# Reviewing minibinder substitutions against a clostridial PadR regulator

Target, a PadR family transcriptional regulator from Clostridia: MDHGSGHRHGDCKCAGAPMERFVQPCLLLLLHRQSTHGYDLIHSLEEFGFTDNEADPGTVYRNLRRMEEEGLVSSRWETGGGGPAKRLYRLTPEGEELLHAWAESVEHNKQRLENFLSRYRREFNTGG

Starting minibinder, 72 residues: MSYREAEIEEVVEAMEARLRRSKRFGKRTRRLLILMIRVFARGHGMSDDEIEAVIDRHLARAEEIVARLRRQ

Predicted structure:
Amino acid sequence: MDHGSGHRHGDCKCAGAPMERFVQPCLLLLLHRQSTHGYDLIHSLEEFGFTDNEADPGTVYRNLRRMEEEGLVSSRWETGGGGPAKRLYRLTPEGEELLHAWAESVEHNKQRLENFLSRYRREFNTGG
Amino acid sequence: MSYREAEIEEVVEAMEARLRRSKRFGKRTRRLLILMIRVFARGHGMSDDEIEAVIDRHLARAEEIVARLRRQ
């Protein structure tokens, strides 16, 4: 029990989990500067404000696998860390191109949200 | 399914704005559009048939946008 009057999980947002669609661009951005393991990527997504449910390991690894299949990221096995082998991911040049396209998409959506809020404030900003 | 397609629509809207600014739909932009749709849709479990249909619609839409702008 955690939200208001009797509906459970984000029922008000059940039409979609808005942040989940940003998992891909955030992964590309995190890989732009350096190669990173999948575990570290999941942890770093918290810095963008994702909850555990929005960026669960299954979702993150599925997206990484698909991006690798399309040549947007690449990976190699890394051993010698005192545990199981881990995959190290990196951004490819084509992945960087997609990152820039995603950034433009995010900017566009941000502008739409700002347009709504601007109009909302005018409607309910009563000078009084 | 409509939820996921609505997300795809939001993703591609910026690409359409980009087309309106450049008035071009070249091979690179076409590839990026296809990749954005395919990677997103497969990451969210859409079937291959659904993905191809969505790609075809958005490619046709992008071609139409540029064709109309070039006639102006």

The site is mostly helical. Target L98, A101 and W102 form a hydrophobic patch, with acidic E70, E94, E97 and E104 and basic R21, R66 and R112 nearby. The binder's second helix lies across the patch, while its first runs past target S105 and H108.

All structures and changes in binding described here are computed, not measured. Each design is built from and compared with the reference, the best design up to that point.

## E7→D + V39→N

This design is predicted to bind much more tightly than the start and becomes the reference. Binder D7 adds a salt bridge to its packing against target R21. In the second helix, V39 had a backbone hydrogen bond to target Q24, whereas N39 bonds to the backbone of target R21 and rests against Q24 and W102. An amide plausibly suits this partly polar spot, but the pose also shifts, and neither substitution can be credited alone.

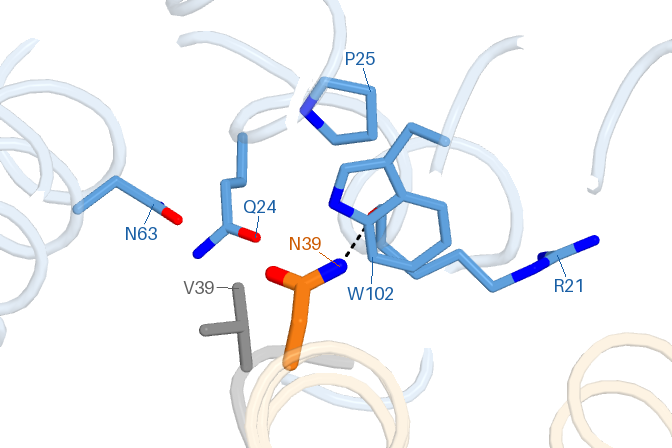
V39→N near target R21, Q24 and W102, with the old binder laid onto the new pose, the old side chain gray, the new one orange and target residues blue. Here and below, any dashes link polar atoms that lie close in one sampled model; the description keeps to bonds found in a majority of the models.

## S2→G + L35→F

Much weaker binding is predicted for this pair. In the reference, binder S2 only grazes target D2 from a loop, while L35 sits against target E70 and L98. The variant cannot be placed reliably, so crowding by the larger ring is only a guess.

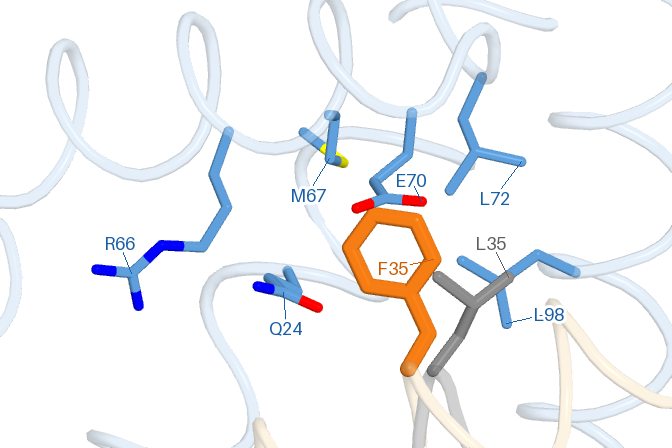
L35→F among target R66, E70, L72 and L98.

## F40→M

The methionine variant is expected to be a stronger binder and is carried forward. Binder F40 lay against target R21, F22 and W102; M40 keeps R21 and W102, and binder D7 loses its packing on target R21. The contacts do not explain the gain, though a flexible hydrophobic chain may fit here more easily than a ring.

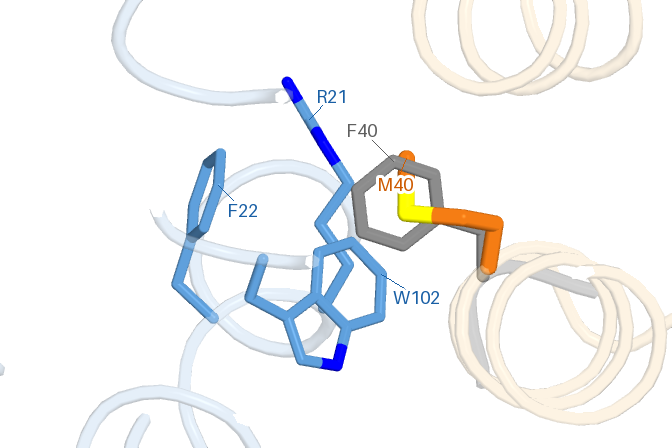
F40→M beside target R21, F22 and W102.

## E10→D + L35→N

This design is predicted to bind far more weakly. Binder D10 retains the salt bridge to target R112 and adds a backbone hydrogen bond to N109. Binder N35 still meets target L98 but no longer E70. Putting a polar amide at the hydrophobic patch may cost more than the new bond returns.

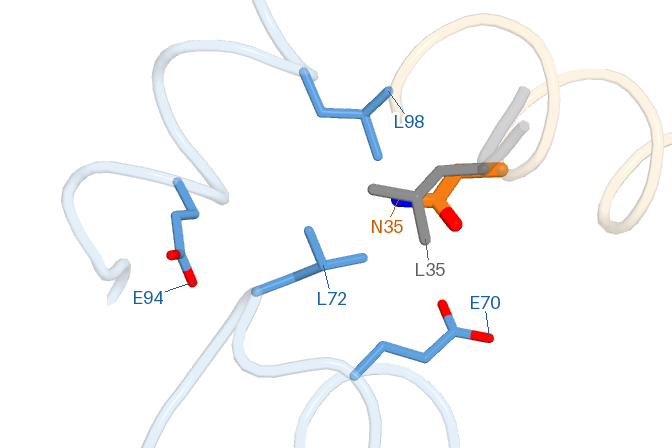
L35→N near target E70, L72, E94 and L98.

## R18→G + R21→K

These first-helix substitutions are expected to give a much weaker binder. G18 loses the salt bridge to target E104, and K21 has no stable contact where binder R21 had only a marginal one. Binder L32 and L35 also leave target L98, and N39 loses its hydrogen bond. Glycine may loosen the helix enough to disturb the wider interface.

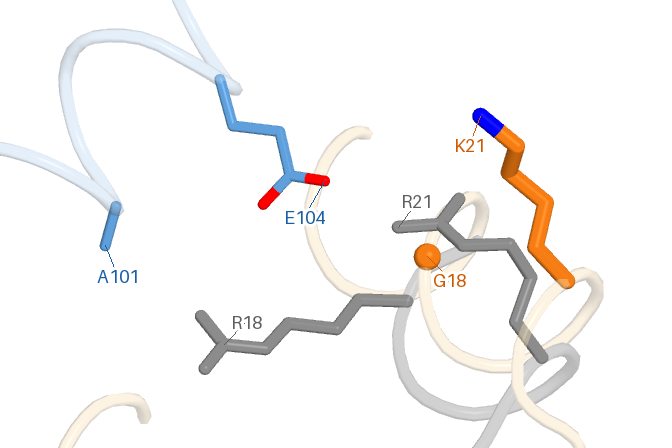
R18→G + R21→K opposite target A101 and E104.

## E13→D + G43→V

Tighter binding is predicted, and both substitutions enter the reference. Binder D13 preserves the salt bridge to target R112. Where G43 hardly reached target E20, V43 lies against both E20 and R21. Filling that space, or replacing a helical glycine, could account for the gain.

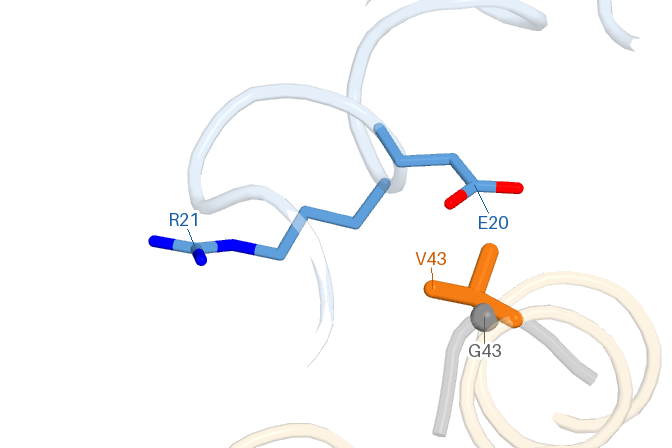
G43→V next to target E20 and R21.

## R31→Q + L32→N

The pair is predicted to bind much more weakly. Binder R31 had bonded to the backbone of target E70 and paired with E94, while L32 covered target E97, L98 and A101. No dependable pose emerges for the variant; losing either the charge or the hydrophobic cover could be responsible.

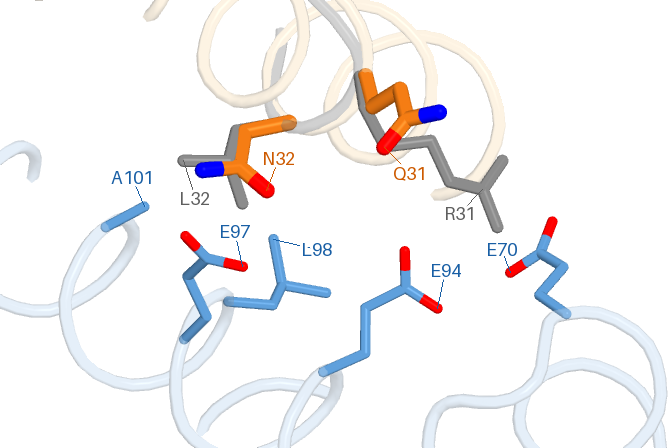
R31→Q + L32→N laid onto the earlier pose, near target E70, E94, E97 and L98.

## V43→A + I65→L

This design is expected to be a stronger binder and becomes the reference. Binder A43 contacts target E20 and R21 as valine did, and binder R18 gains packing on target E104. Position 65, in the third helix, has no lasting target contact before or after. Alanine and leucine both favor helices more than the residues they replace, so the benefit may lie in the binder's fold.

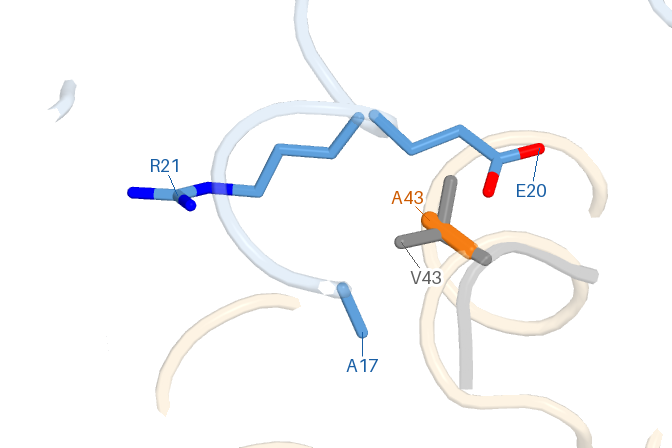
V43→A beside target A17, E20 and R21.

## R28→L + A43→R

Predicted binding is far weaker with this pair, and its pose is uncertain. Leucine cannot form binder R28's salt bridge to target E97, and arginine at 43 would bring bulk and positive charge toward target R21. Either could be the cause.

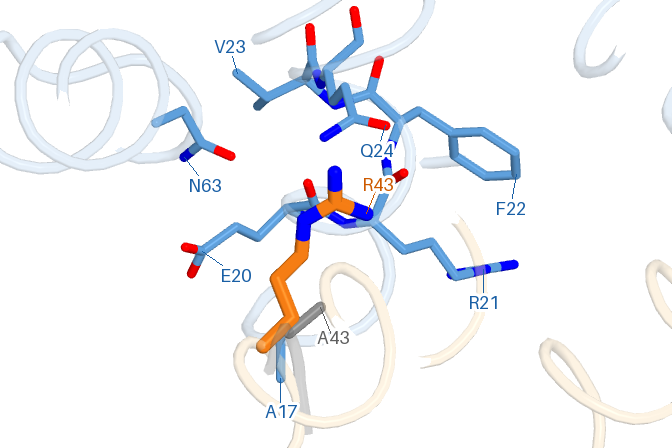
A43→R laid onto the earlier pose, near target E20, R21, Q24 and N63.

## L35→H + N39→L

A much weaker binder is expected here. Binder H35 hydrogen-bonds to target E70 and E94, and L39 reaches target R66, M67, E70 and L72. However, the bonds from binder N39 and R31 to the target backbone disappear, as does V11's packing on target W102. The new contacts apparently do not make up for those displaced.

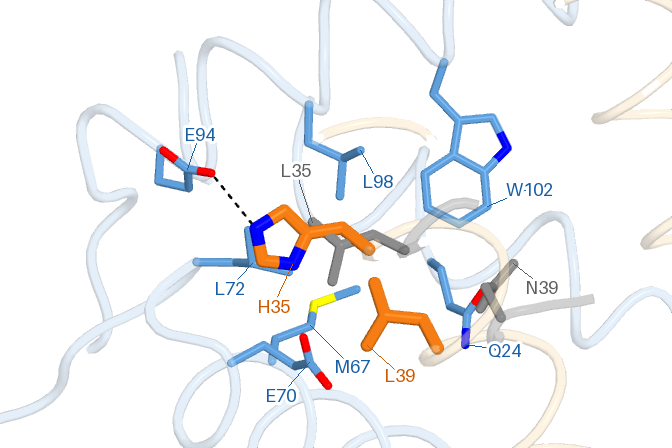
L35→H + N39→L among target Q24, E70, E94, L98 and W102.

## E10→Y + L35→G

This design is predicted to bind far more weakly. Binder Y10 keeps the contacts with target N109 and adds F22, but G35 gives up leucine's packing on target E70 and L98. Binder R31 and R38 lose their hold on E70 too, suggesting that L35 helps seat its neighbors.

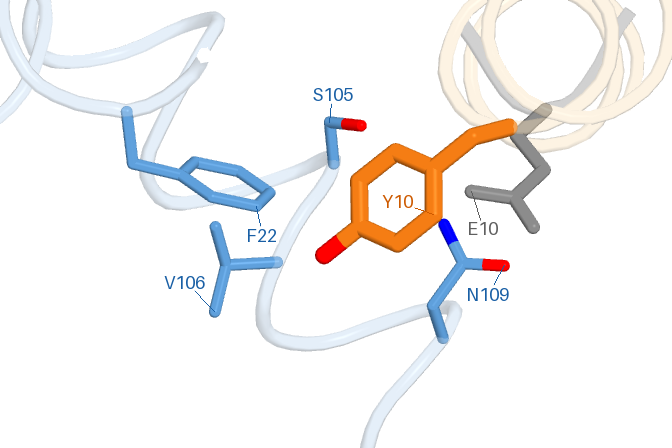
E10→Y near target F22, S105 and N109.

## D13→T

Predicted binding is essentially unchanged, so the reference keeps D13. Threonine loses the salt bridge to target R112 and only brushes H108, while binder R21 loses its bridge to target E104. These ion pairs seem to contribute little, perhaps because water competes for them.

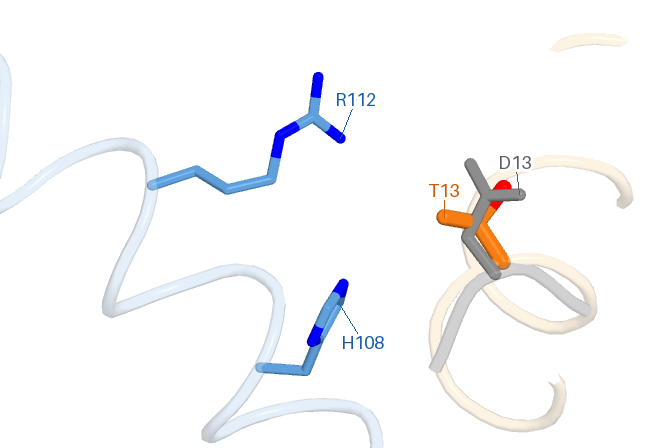
D13→T beside target H108 and R112.

## N39→D + R42→Y

This pair is expected to make a weaker binder. Binder D39 hydrogen-bonds to target Q24 instead of the R21 backbone, consistent with a carboxylate lacking asparagine's donor group. Binder Y42 stays against target R66 and removes a like-charge pairing, but sacrifices the salt bridge to E70. Binder A43 also slips off target E20.

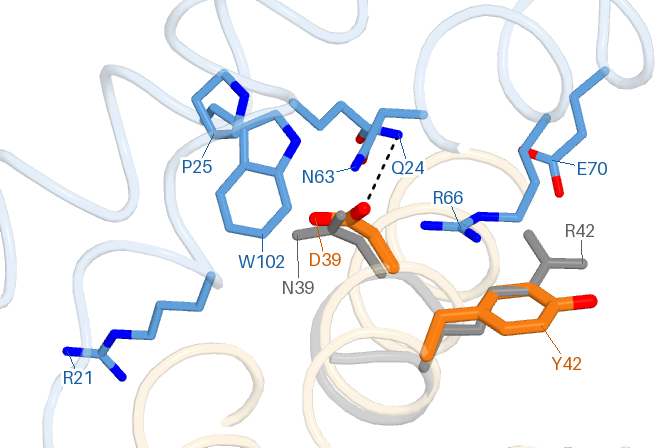
N39→D + R42→Y among target R21, Q24, R66, E70 and W102.

## L35→N + A43→W

The design is predicted to bind much more weakly. Binder W43 extends its packing to target A15 through P18, but N35 again loses target E70, and binder R31 loses its bond to that residue's backbone. Both designs containing N35 fare poorly, which casts suspicion on it without clearing tryptophan.

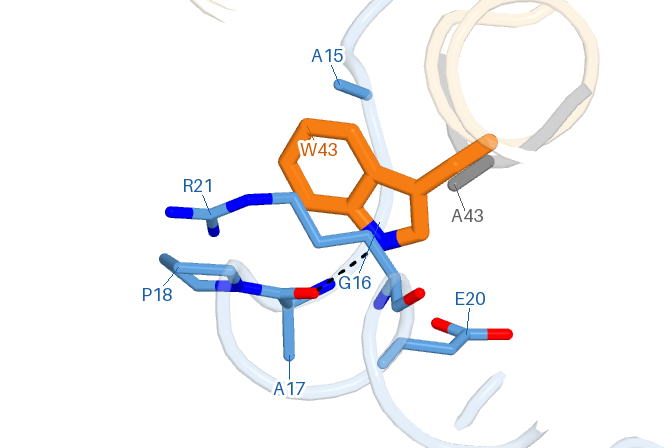
A43→W alongside target A15, G16, A17, P18, E20 and R21.

## L32→S + R38→Y

Far weaker binding is expected, and the variant has no reliable placement. Serine is probably too small and polar to replace binder L32 against target E97, L98 and A101, while tyrosine lacks the charge that paired binder R38 with target E70. Their effects cannot be separated.

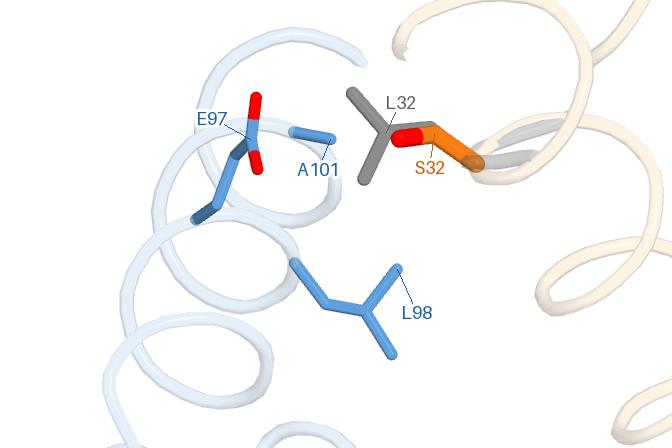
L32→S laid onto the earlier pose, facing target E97, L98 and A101.

## R18→P + L35→Q

This variant is expected to be a much weaker binder, with its pose unresolved. Proline removes the charge that engaged target E104 and probably disrupts the binder's first helix. Glutamine puts a polar group where leucine met target E70 and L98.

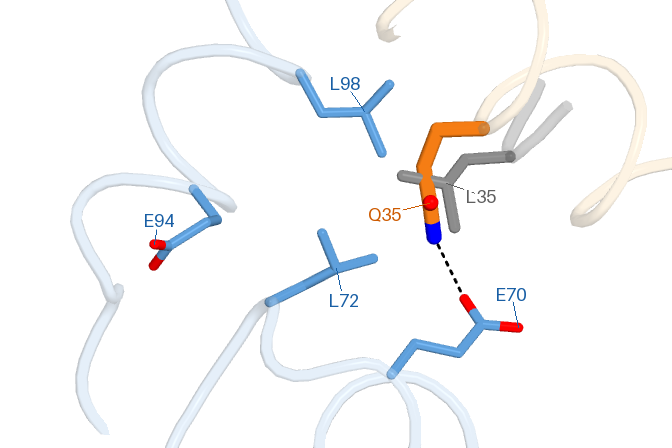
L35→Q near target E70, L72, E94 and L98.

## R31→K

The lysine variant is predicted to bind about as tightly as the reference and is not adopted. Binder K31 keeps neither arginine's bond to the target E70 backbone nor its salt bridge to E94, and the bridges from binder D13 and R38 also vanish. The contacts do not explain this tolerance, but it argues against R31's interactions being essential.

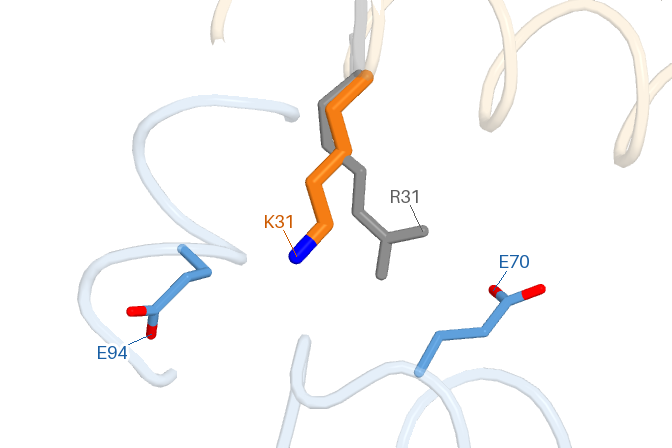
R31→K opposite target E70 and E94.

## What the target asks of a binder

The best design comes from the V43→A + I65→L step and is predicted to bind much more tightly than the start, with a confidently modelled interface. In total it carries E7→D + E13→D + V39→N + F40→M + G43→A + I65→L.

Final sequence: MSYREADIEEVVDAMEARLRRSKRFGKRTRRLLILMIRNMARAHGMSDDEIEAVIDRHLARAEELVARLRRQ

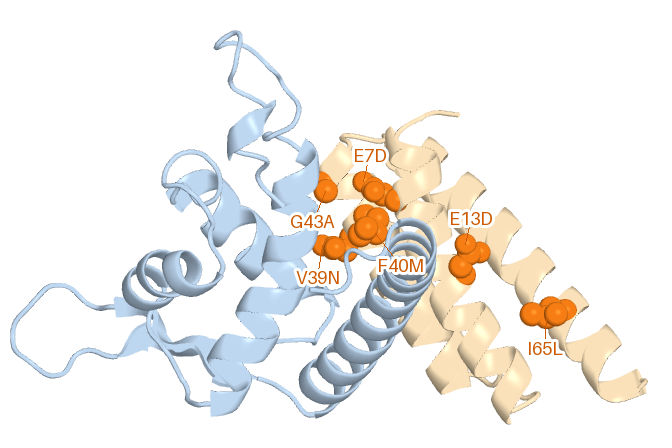
The whole final complex, with the target pale blue, the binder pale orange and side chains that differ from the start as orange spheres.

The predictions favor a hydrophobic face on the second helix, with binder L32, L35, M36 and M40 covering target L98, A101 and W102, supported by V11 from the first helix. Methionine over phenylalanine at 40 is the only gain traced to a single substitution. Beside this face, they favor asparagine at 39, which can donate a hydrogen bond to the target R21 backbone, and a small, helix-friendly alanine at 43.

Around that core, the favored design matches charges: binder D7 to target R21, R18 to E104, R28 to E97, and R38 and R42 to E70. The salt bridges from binder positions 13 and 31 appear dispensable.

The predictions argue against replacing L32 or L35, and against glycine or proline at 18, leucine or aspartate at 39, and bulky residues at 43. All these cautions come from paired substitutions; the best supported concerns L35, where aromatic, polar and glycine replacements alike accompany much weaker predicted binding.